Fitting a nanobody to the surface of YoeB

A protein surface that mixes oily side chains with both positive and negative charges is an awkward thing to bind. A partner has to cover the oily parts while giving each charge either a companion or access to water. That is the problem at this site on YoeB, a bacterial mRNA interferase.

The target sequence is: MPKIAELRPDLQEYIHVHGLWKKWVKAKSLFENNPFHASLNTELLEPKHRAIYSFRLDKKYRALFVYLGEEVEVFAITKHYRKS

The starting nanobody is: QVQLVESGGGLVQAGGSLRLSCAASGRFGYLVIMGWYRQAPGKQRELVAAIIAERKPNYGDFVKGRFTISRGNAKNTVYLQMNSLSVEDTAVYYCAAEESEGGSFTFRPDDEYDYWGQGTQVTVSS

Predicted complex (target, then binder):
């Protein structure tokens, strides 16, 4: 199962400032157990060849990530993203 | 705003190597994607290589292991090591970057990055 690499300090601060820590911990646990857990709504984003994915933290926030072989790097946490 | 400045282009003999550099300057957040595109006369601009986030390089199909992209220590510089060059690699090479600031990131088509450099000419002679 994929492991999420340690978040950059600025993302940790973002999670803290927006009160997202509990949601992050839960989503990370679900993801590392099963990336396809229904509540995550994991999806491959356009353009598909960039291999950028997202999973939900809640109704507003998503984590954006890429695979690094066995690990996953989350590089952004965002309220909005555009499909295509 | 951000300025991207390419260097390292020039004339090289077929089979030779070049190393391109791109440095970002100005005020910016995290440059989540940095990379290289190229455009030859009469052709569309195409992806050469990109680094997404810290460690995921992505290459155009034509690269076939000949080029290596890497990121500098300060993460505002990207390099392209180009080996085994051929005349078909002759093009203007452009540095490009996409920014993520805080929780903001905009998805774009491949050729619509937030920032583009002016380009550096690479000419491969036979």

The structures and binding effects described here may be plausible, but all are computed and none is measured. Residues are numbered sequentially along each chain, without an antibody numbering scheme. Each round mutates the best design so far, called the parent, and is compared with it.

Round 1 tries R55V/G103T. In the binder's CDR2 loop, R55 rests on target L68 and forms a salt bridge with E71, while G103 in CDR3 makes a backbone hydrogen bond to target T78. The pair is predicted to be very harmful, and the parent stays. The variant has no reliable bound pose, so the lost charge and crowding at the glycine are only possible causes.

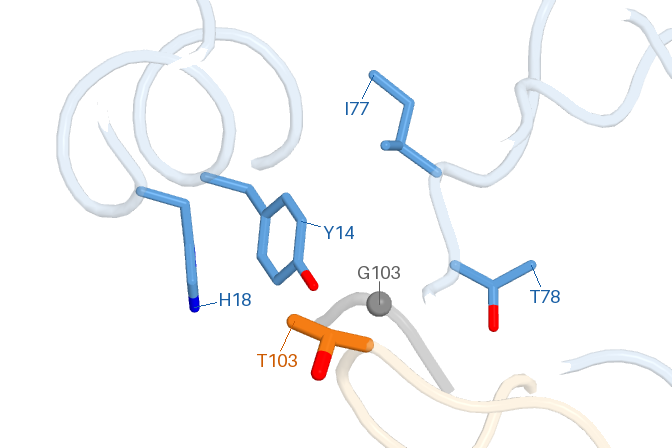
G103T overlaid on the parent's pose, with the old side chain gray, the new one orange, and target Y14, H18, I77 and T78 blue. Throughout, dashed lines are the polar contacts of just the one model drawn; some don't hold up in repeat predictions, and the text doesn't count them.

Round 2 brings Y30G/N58D/G102E. Binder Y30, in CDR1, lies against target R8, while N58 grazes target H49 and G102 grazes target L11, Y14 and I77. This variant is expected to be a much weaker binder and is dropped. It cannot be placed with confidence, and losing the ring cannot be separated from adding the acids.

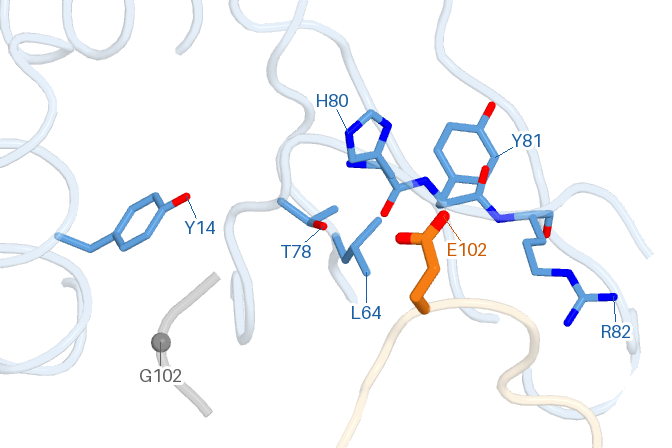
G102E overlaid on the parent's pose, with target Y14, L64, T78, H80, Y81 and R82.

In round 3, N58T/G103V changes the binder residues that brush target H49 and bond to target T78. The mutations are predicted to impair binding and are not kept. The pose is uncertain, though valine, like threonine, branches close to the backbone and may fit poorly where glycine sits.

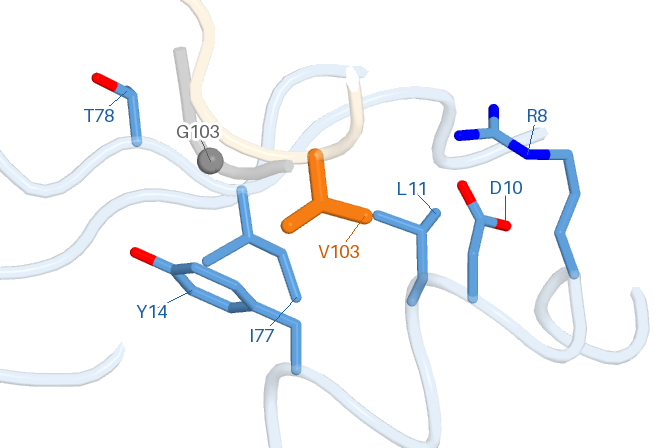
G103V with target R8, D10, L11, Y14, I77 and T78.

Round 4 is Y30S/A53V/N58L. Along with the contacts at target R8 and H49, it alters binder A53, which sits against target E73 and F75. The combination is predicted to be severely damaging, so the parent remains. With no dependable pose, the cause stays open.

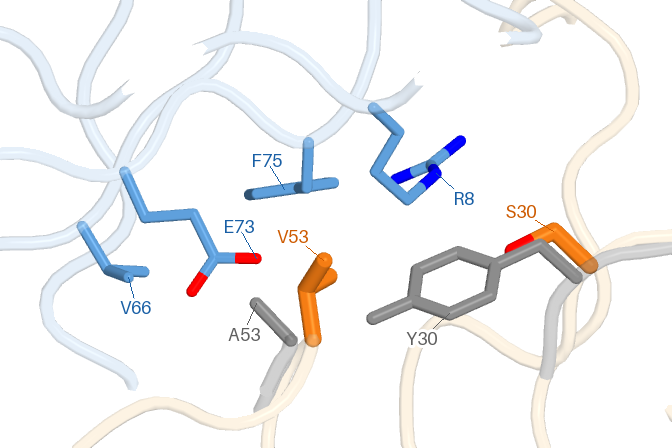
A53V and Y30S overlaid on the parent's pose, with target R8, V66, E73 and F75.

Round 5 makes a single mutation, E98K, at a CDR3 glutamate that forms a salt bridge with target R50. It underperforms in silico and is discarded. No trustworthy pose emerges, but the likely explanation is simple: lysine turns an attraction to the arginine into a repulsion.

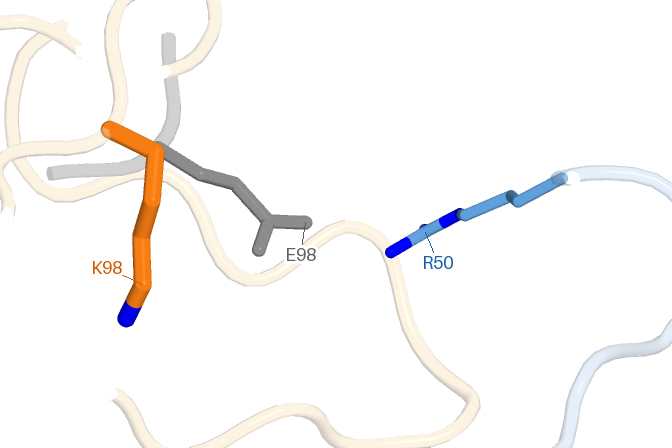
E98K with target R50.

Round 6 combines V32M/K56L/R108L. Binder V32 contacts target F75, K56 lies on target V66, and R108 skims target P47 and R50. Binding is predicted to be greatly impaired, and the parent stands. The variant has no convincing placement, and no one mutation can be blamed.

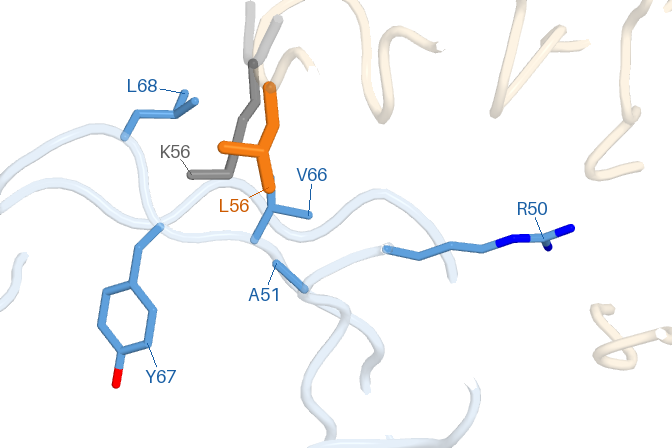
K56L with target R50, A51, V66, Y67 and L68.

Round 7 tests A53G, removing the binder methyl group that meets target E73 and F75. This is predicted to be helpful, and the variant becomes the parent. G53 itself hardly reaches those residues, but binder I52 gains contact with target V66 and F75, and R55 gains a backbone hydrogen bond to target E73. Binder F105 loses its contact with F75. The smaller, more flexible residue probably lets the rest of CDR2 settle against the target's strands.

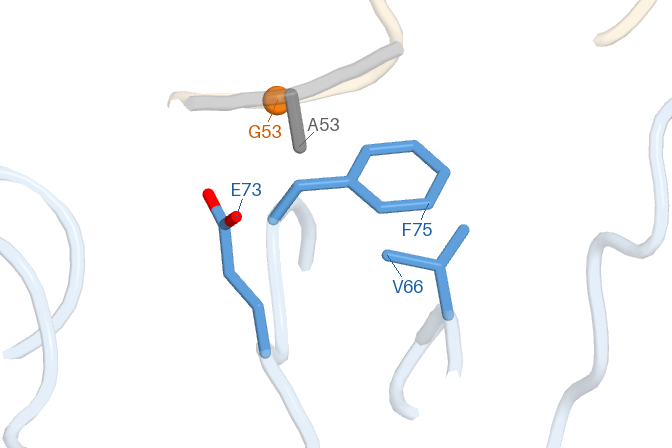
A53G with target V66, E73 and F75.

Round 8 turns to F105V in CDR3, where the phenylalanine covers target L64 and makes a backbone hydrogen bond to T78. The variant is expected to be a weaker binder and is set aside. Valine touches target A76 in place of those contacts, which suggests it is too short to do the ring's job.

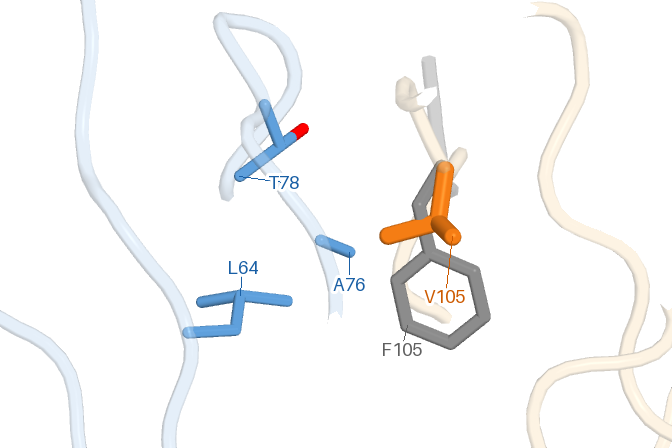
F105V with target L64, A76 and T78.

Round 9 tries R55Y/K56V/G103Y. Binder R55 engages target L68, E71 and E73, K56 lies across target V66 and L68, and G103 now only grazes target Y14, I77 and T78. The trio underperforms badly in silico and is dropped. No reliable pose is available to explain this, although tyrosine cannot replace the salt bridge of R55.

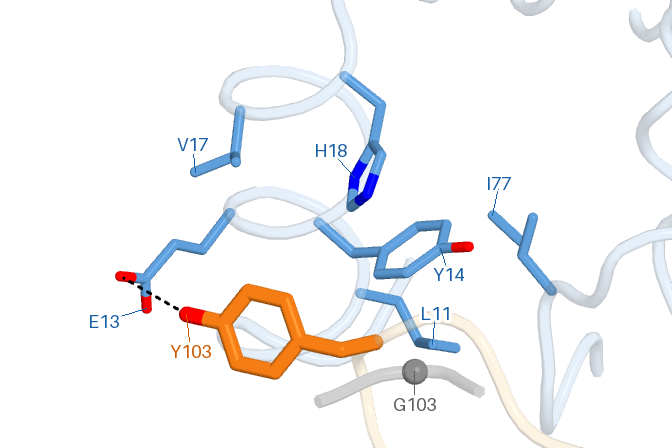
G103Y with target L11, E13, Y14, V17, H18 and I77.

In round 10, K56R replaces the binder lysine lying on target V66 and L68. The mutation is predicted to improve binding and is carried forward. Arginine keeps that packing and adds a hydrogen bond to the backbone of target R50. Since the charge is unchanged, the gain probably comes from its longer reach and its broad tip of hydrogen bond donors.

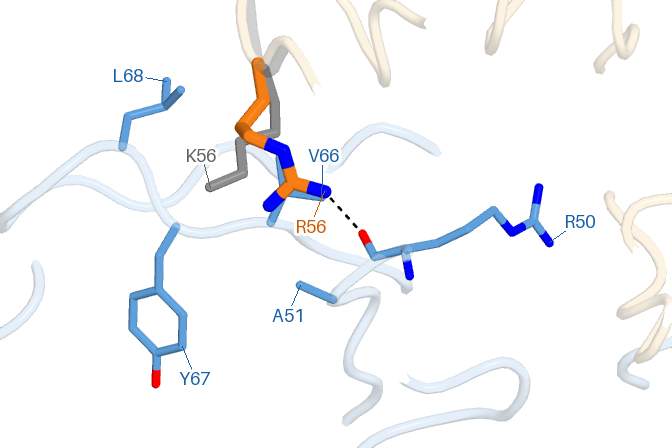
K56R with target R50, A51, V66, Y67 and L68.

Round 11 is V32G/F105W/D114F. Binder V32 meets target F75, F105 engages target L64, A76 and T78, and D114 has no lasting contact. The set is predicted to be highly damaging and is not kept. F114 lands on target R50, but the pose shifts and binder I52 loses that residue. G32 has no steady partner, and W105 only brushes target L64 and T78. The new contact apparently cannot repay the lost packing.

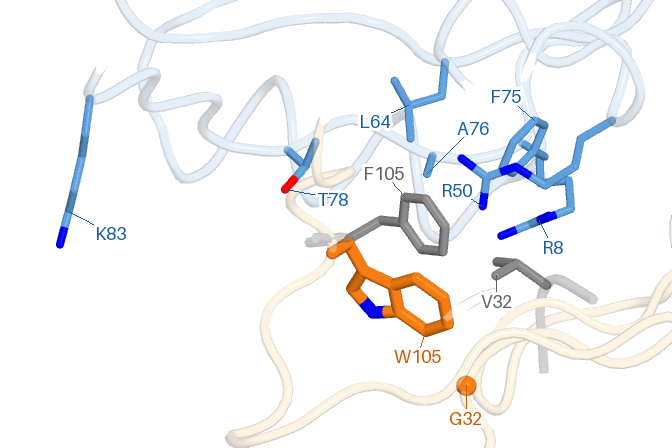
F105W and V32G with target R8, R50, L64, F75, A76, T78 and K83.

Round 12 pairs F105Y/F107L. The first ring sits on target L64 and A76, the second on target L45, E46 and P47. The variant outperforms the parent in silico and replaces it. Y105 keeps its packing and its backbone bond to target T78, and also reaches F75. L107 settles on target L45 and I52, while binder R108 gains a backbone hydrogen bond to target R50. CDR3 seems to fit more snugly, though either mutation could be responsible.

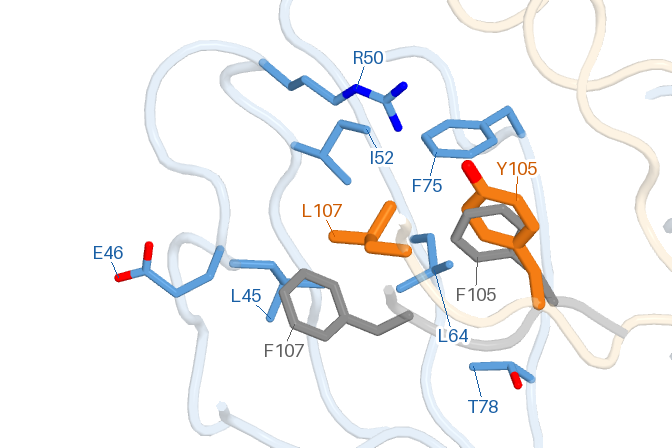
F105Y and F107L with target L45, E46, R50, I52, L64, F75 and T78.

Round 13 makes I52P in the binder, whose isoleucine contacts the target's own I52 as well as V66 and F75. The result is expected to be a far weaker binder, and the parent stays. Proline keeps those contacts, but binder E54 loses its packing against target R8, and R56 loses its bond to the backbone of target R50. Proline's rigid backbone may distort the loop around it.

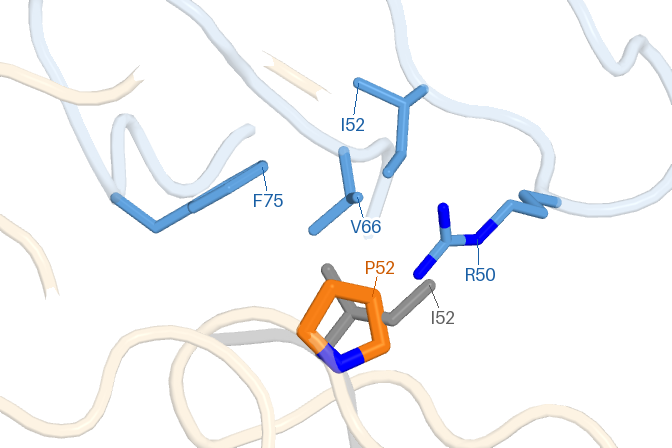
Binder I52P with target R50, I52, V66 and F75.

Round 14 tests G102P, at a binder glycine that just reaches target Y14. It is predicted to be harmful and is discarded. Proline gains packing against target D10, L11 and Y14, yet binder E54 comes away from target R8 and R56 from target L68. A closer fit in CDR3 may be paid for in CDR2.

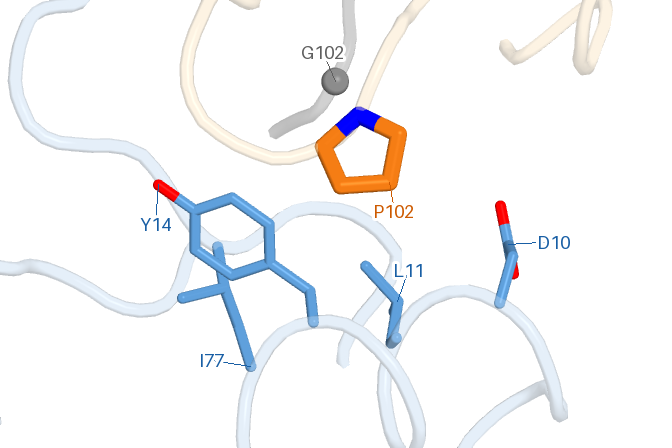
G102P with target D10, L11, Y14 and I77.

Round 15 combines G102I/Y105Q/R108W. Binder G102 skims target Y14, Y105 covers target L64, F75 and A76, and the backbones of Y105 and R108 bond to target T78 and R50. The variant underperforms in silico, leaving the parent in place. The backbone bonds survive, I102 grazes target D10 and Y14, and W108 reaches target R82. However, Q105 packs only against target L64, and binder L107 loses target L45, so reduced hydrophobic cover is a plausible cause.

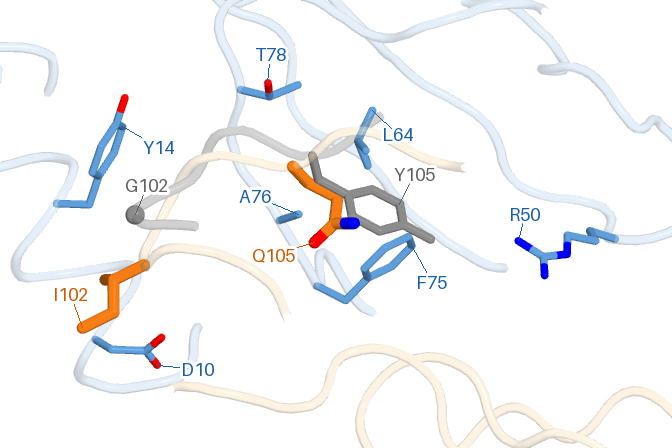
Y105Q and G102I with target D10, Y14, R50, L64, F75, A76 and T78.

Round 16 tries G53A, where the binder glycine lightly touches target E73 and F75. The mutation is predicted to impair binding sharply, so glycine stays. Alanine packs against both residues, but binder I52 loses target V66, E54 loses target R8, and R55 loses its backbone bond to target E73. This mirrors round 7 and supports the idea that even a methyl group props the loop away.

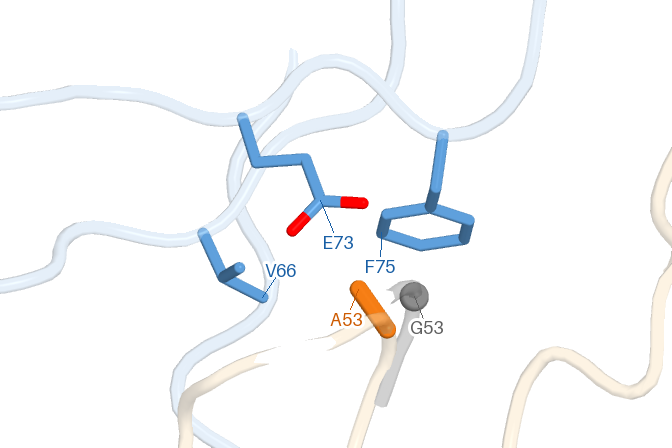
G53A with target V66, E73 and F75.

Round 17 is G53L/E54K/R108Q. Binder G53 skims target E73 and F75. E54 rests on target R8 and makes a backbone bond to E73 despite their like charges, and R108 makes a backbone bond to target R50. The set is predicted to be very harmful and is dropped. L53 presses on E73 and F75 and Q108 keeps its bond, but the pose shifts and K54 merely grazes target L68. Fresh contacts form with target R50, V66 and the F75 backbone, while binder I52 loses F75 and R55 loses its bonds to target E71 and E73. Bulk at position 53 may again contribute, though the charge reversal could too.

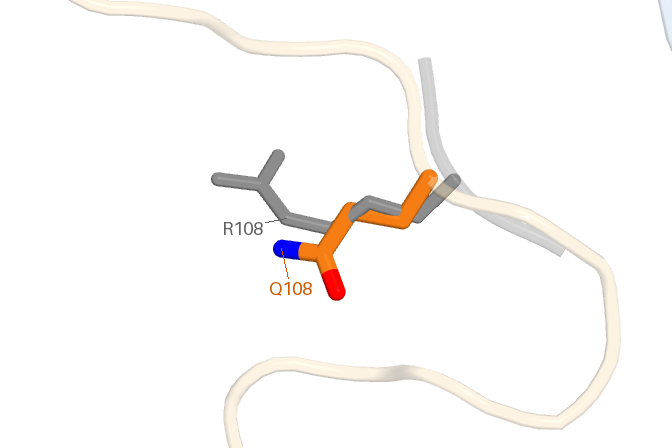
R108Q, with no target residue near enough to be drawn.

Round 18 brings Y30F/E101R/S104N. Binder Y30 lies against target R8, E101 has no steady contact, and S104 brushes target I77. The combination is predicted to be advantageous and is kept. F30 stays on R8, R101 still has no steady partner, and N104 lightly touches target Y14 and K79. These contacts do not explain the gain, and no single mutation can take the credit.

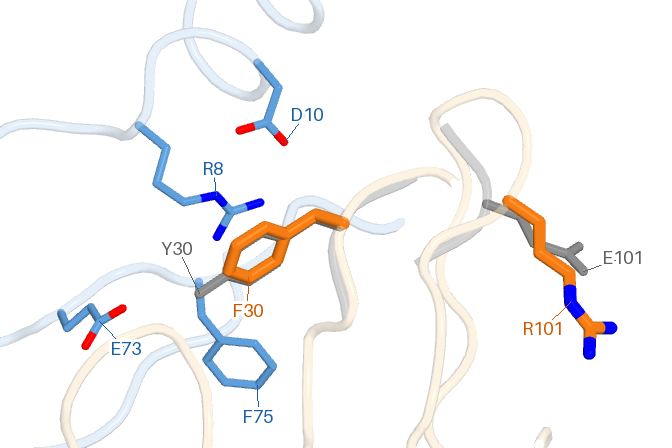
Y30F and E101R with target R8, D10, E73 and F75.

The best design overall carries Y30F/A53G/K56R/E101R/S104N/F105Y/F107L. It is expected to be a much stronger binder than the starting nanobody, and its interface is modelled with confidence.

Its sequence is: QVQLVESGGGLVQAGGSLRLSCAASGRFGFLVIMGWYRQAPGKQRELVAAIIGERRPNYGDFVKGRFTISRGNAKNTVYLQMNSLSVEDTAVYYCAAEESRGGNYTLRPDDEYDYWGQGTQVTVSS

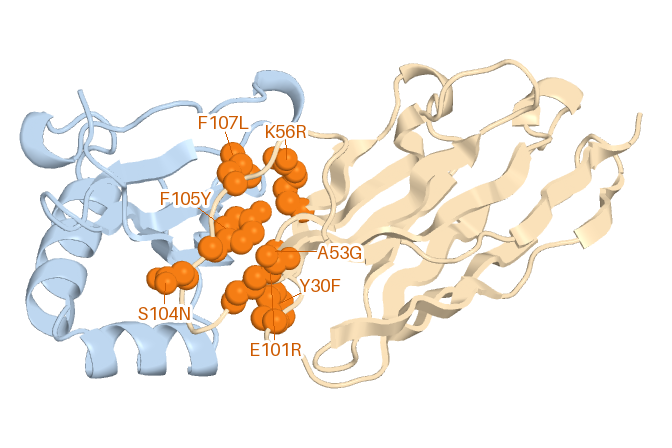
The whole final complex, with the target pale blue, the binder pale orange, and side chains that differ from the start as orange spheres.

Against this face of YoeB, the predictions favor a CDR2 that lies close to the target's strands. That means isoleucine at binder position 52, over target I52, V66 and F75, and glycine at 53, which appears to let its neighbors settle, with the backbones of 54 and 55 bonded to target E73. Arginine at 55 pairs with target E71, and arginine at 56 covers target V66 and L68 while bonding to the backbone of R50 and A51.

In CDR3, they favor an acid at 98 facing target R50, which binder D110 also pairs with. A ring the size of phenylalanine or tyrosine at 105 covers target L64 and A76, and leucine at 107 suits target L45 and I52. In CDR1, the best design keeps an aromatic residue at 30 against target R8 and valine at 32 against target F75, though neither position is tested alone.

The changes to avoid in the binder are added bulk at 53, proline at 52 or 102, lysine at 98 and valine at 105. Replacing R55 or G103 also looks risky, although that evidence comes only from combined mutations. Above all, the predictions favor side chains that leave the neighboring contacts intact, even when that means touching less of the target themselves.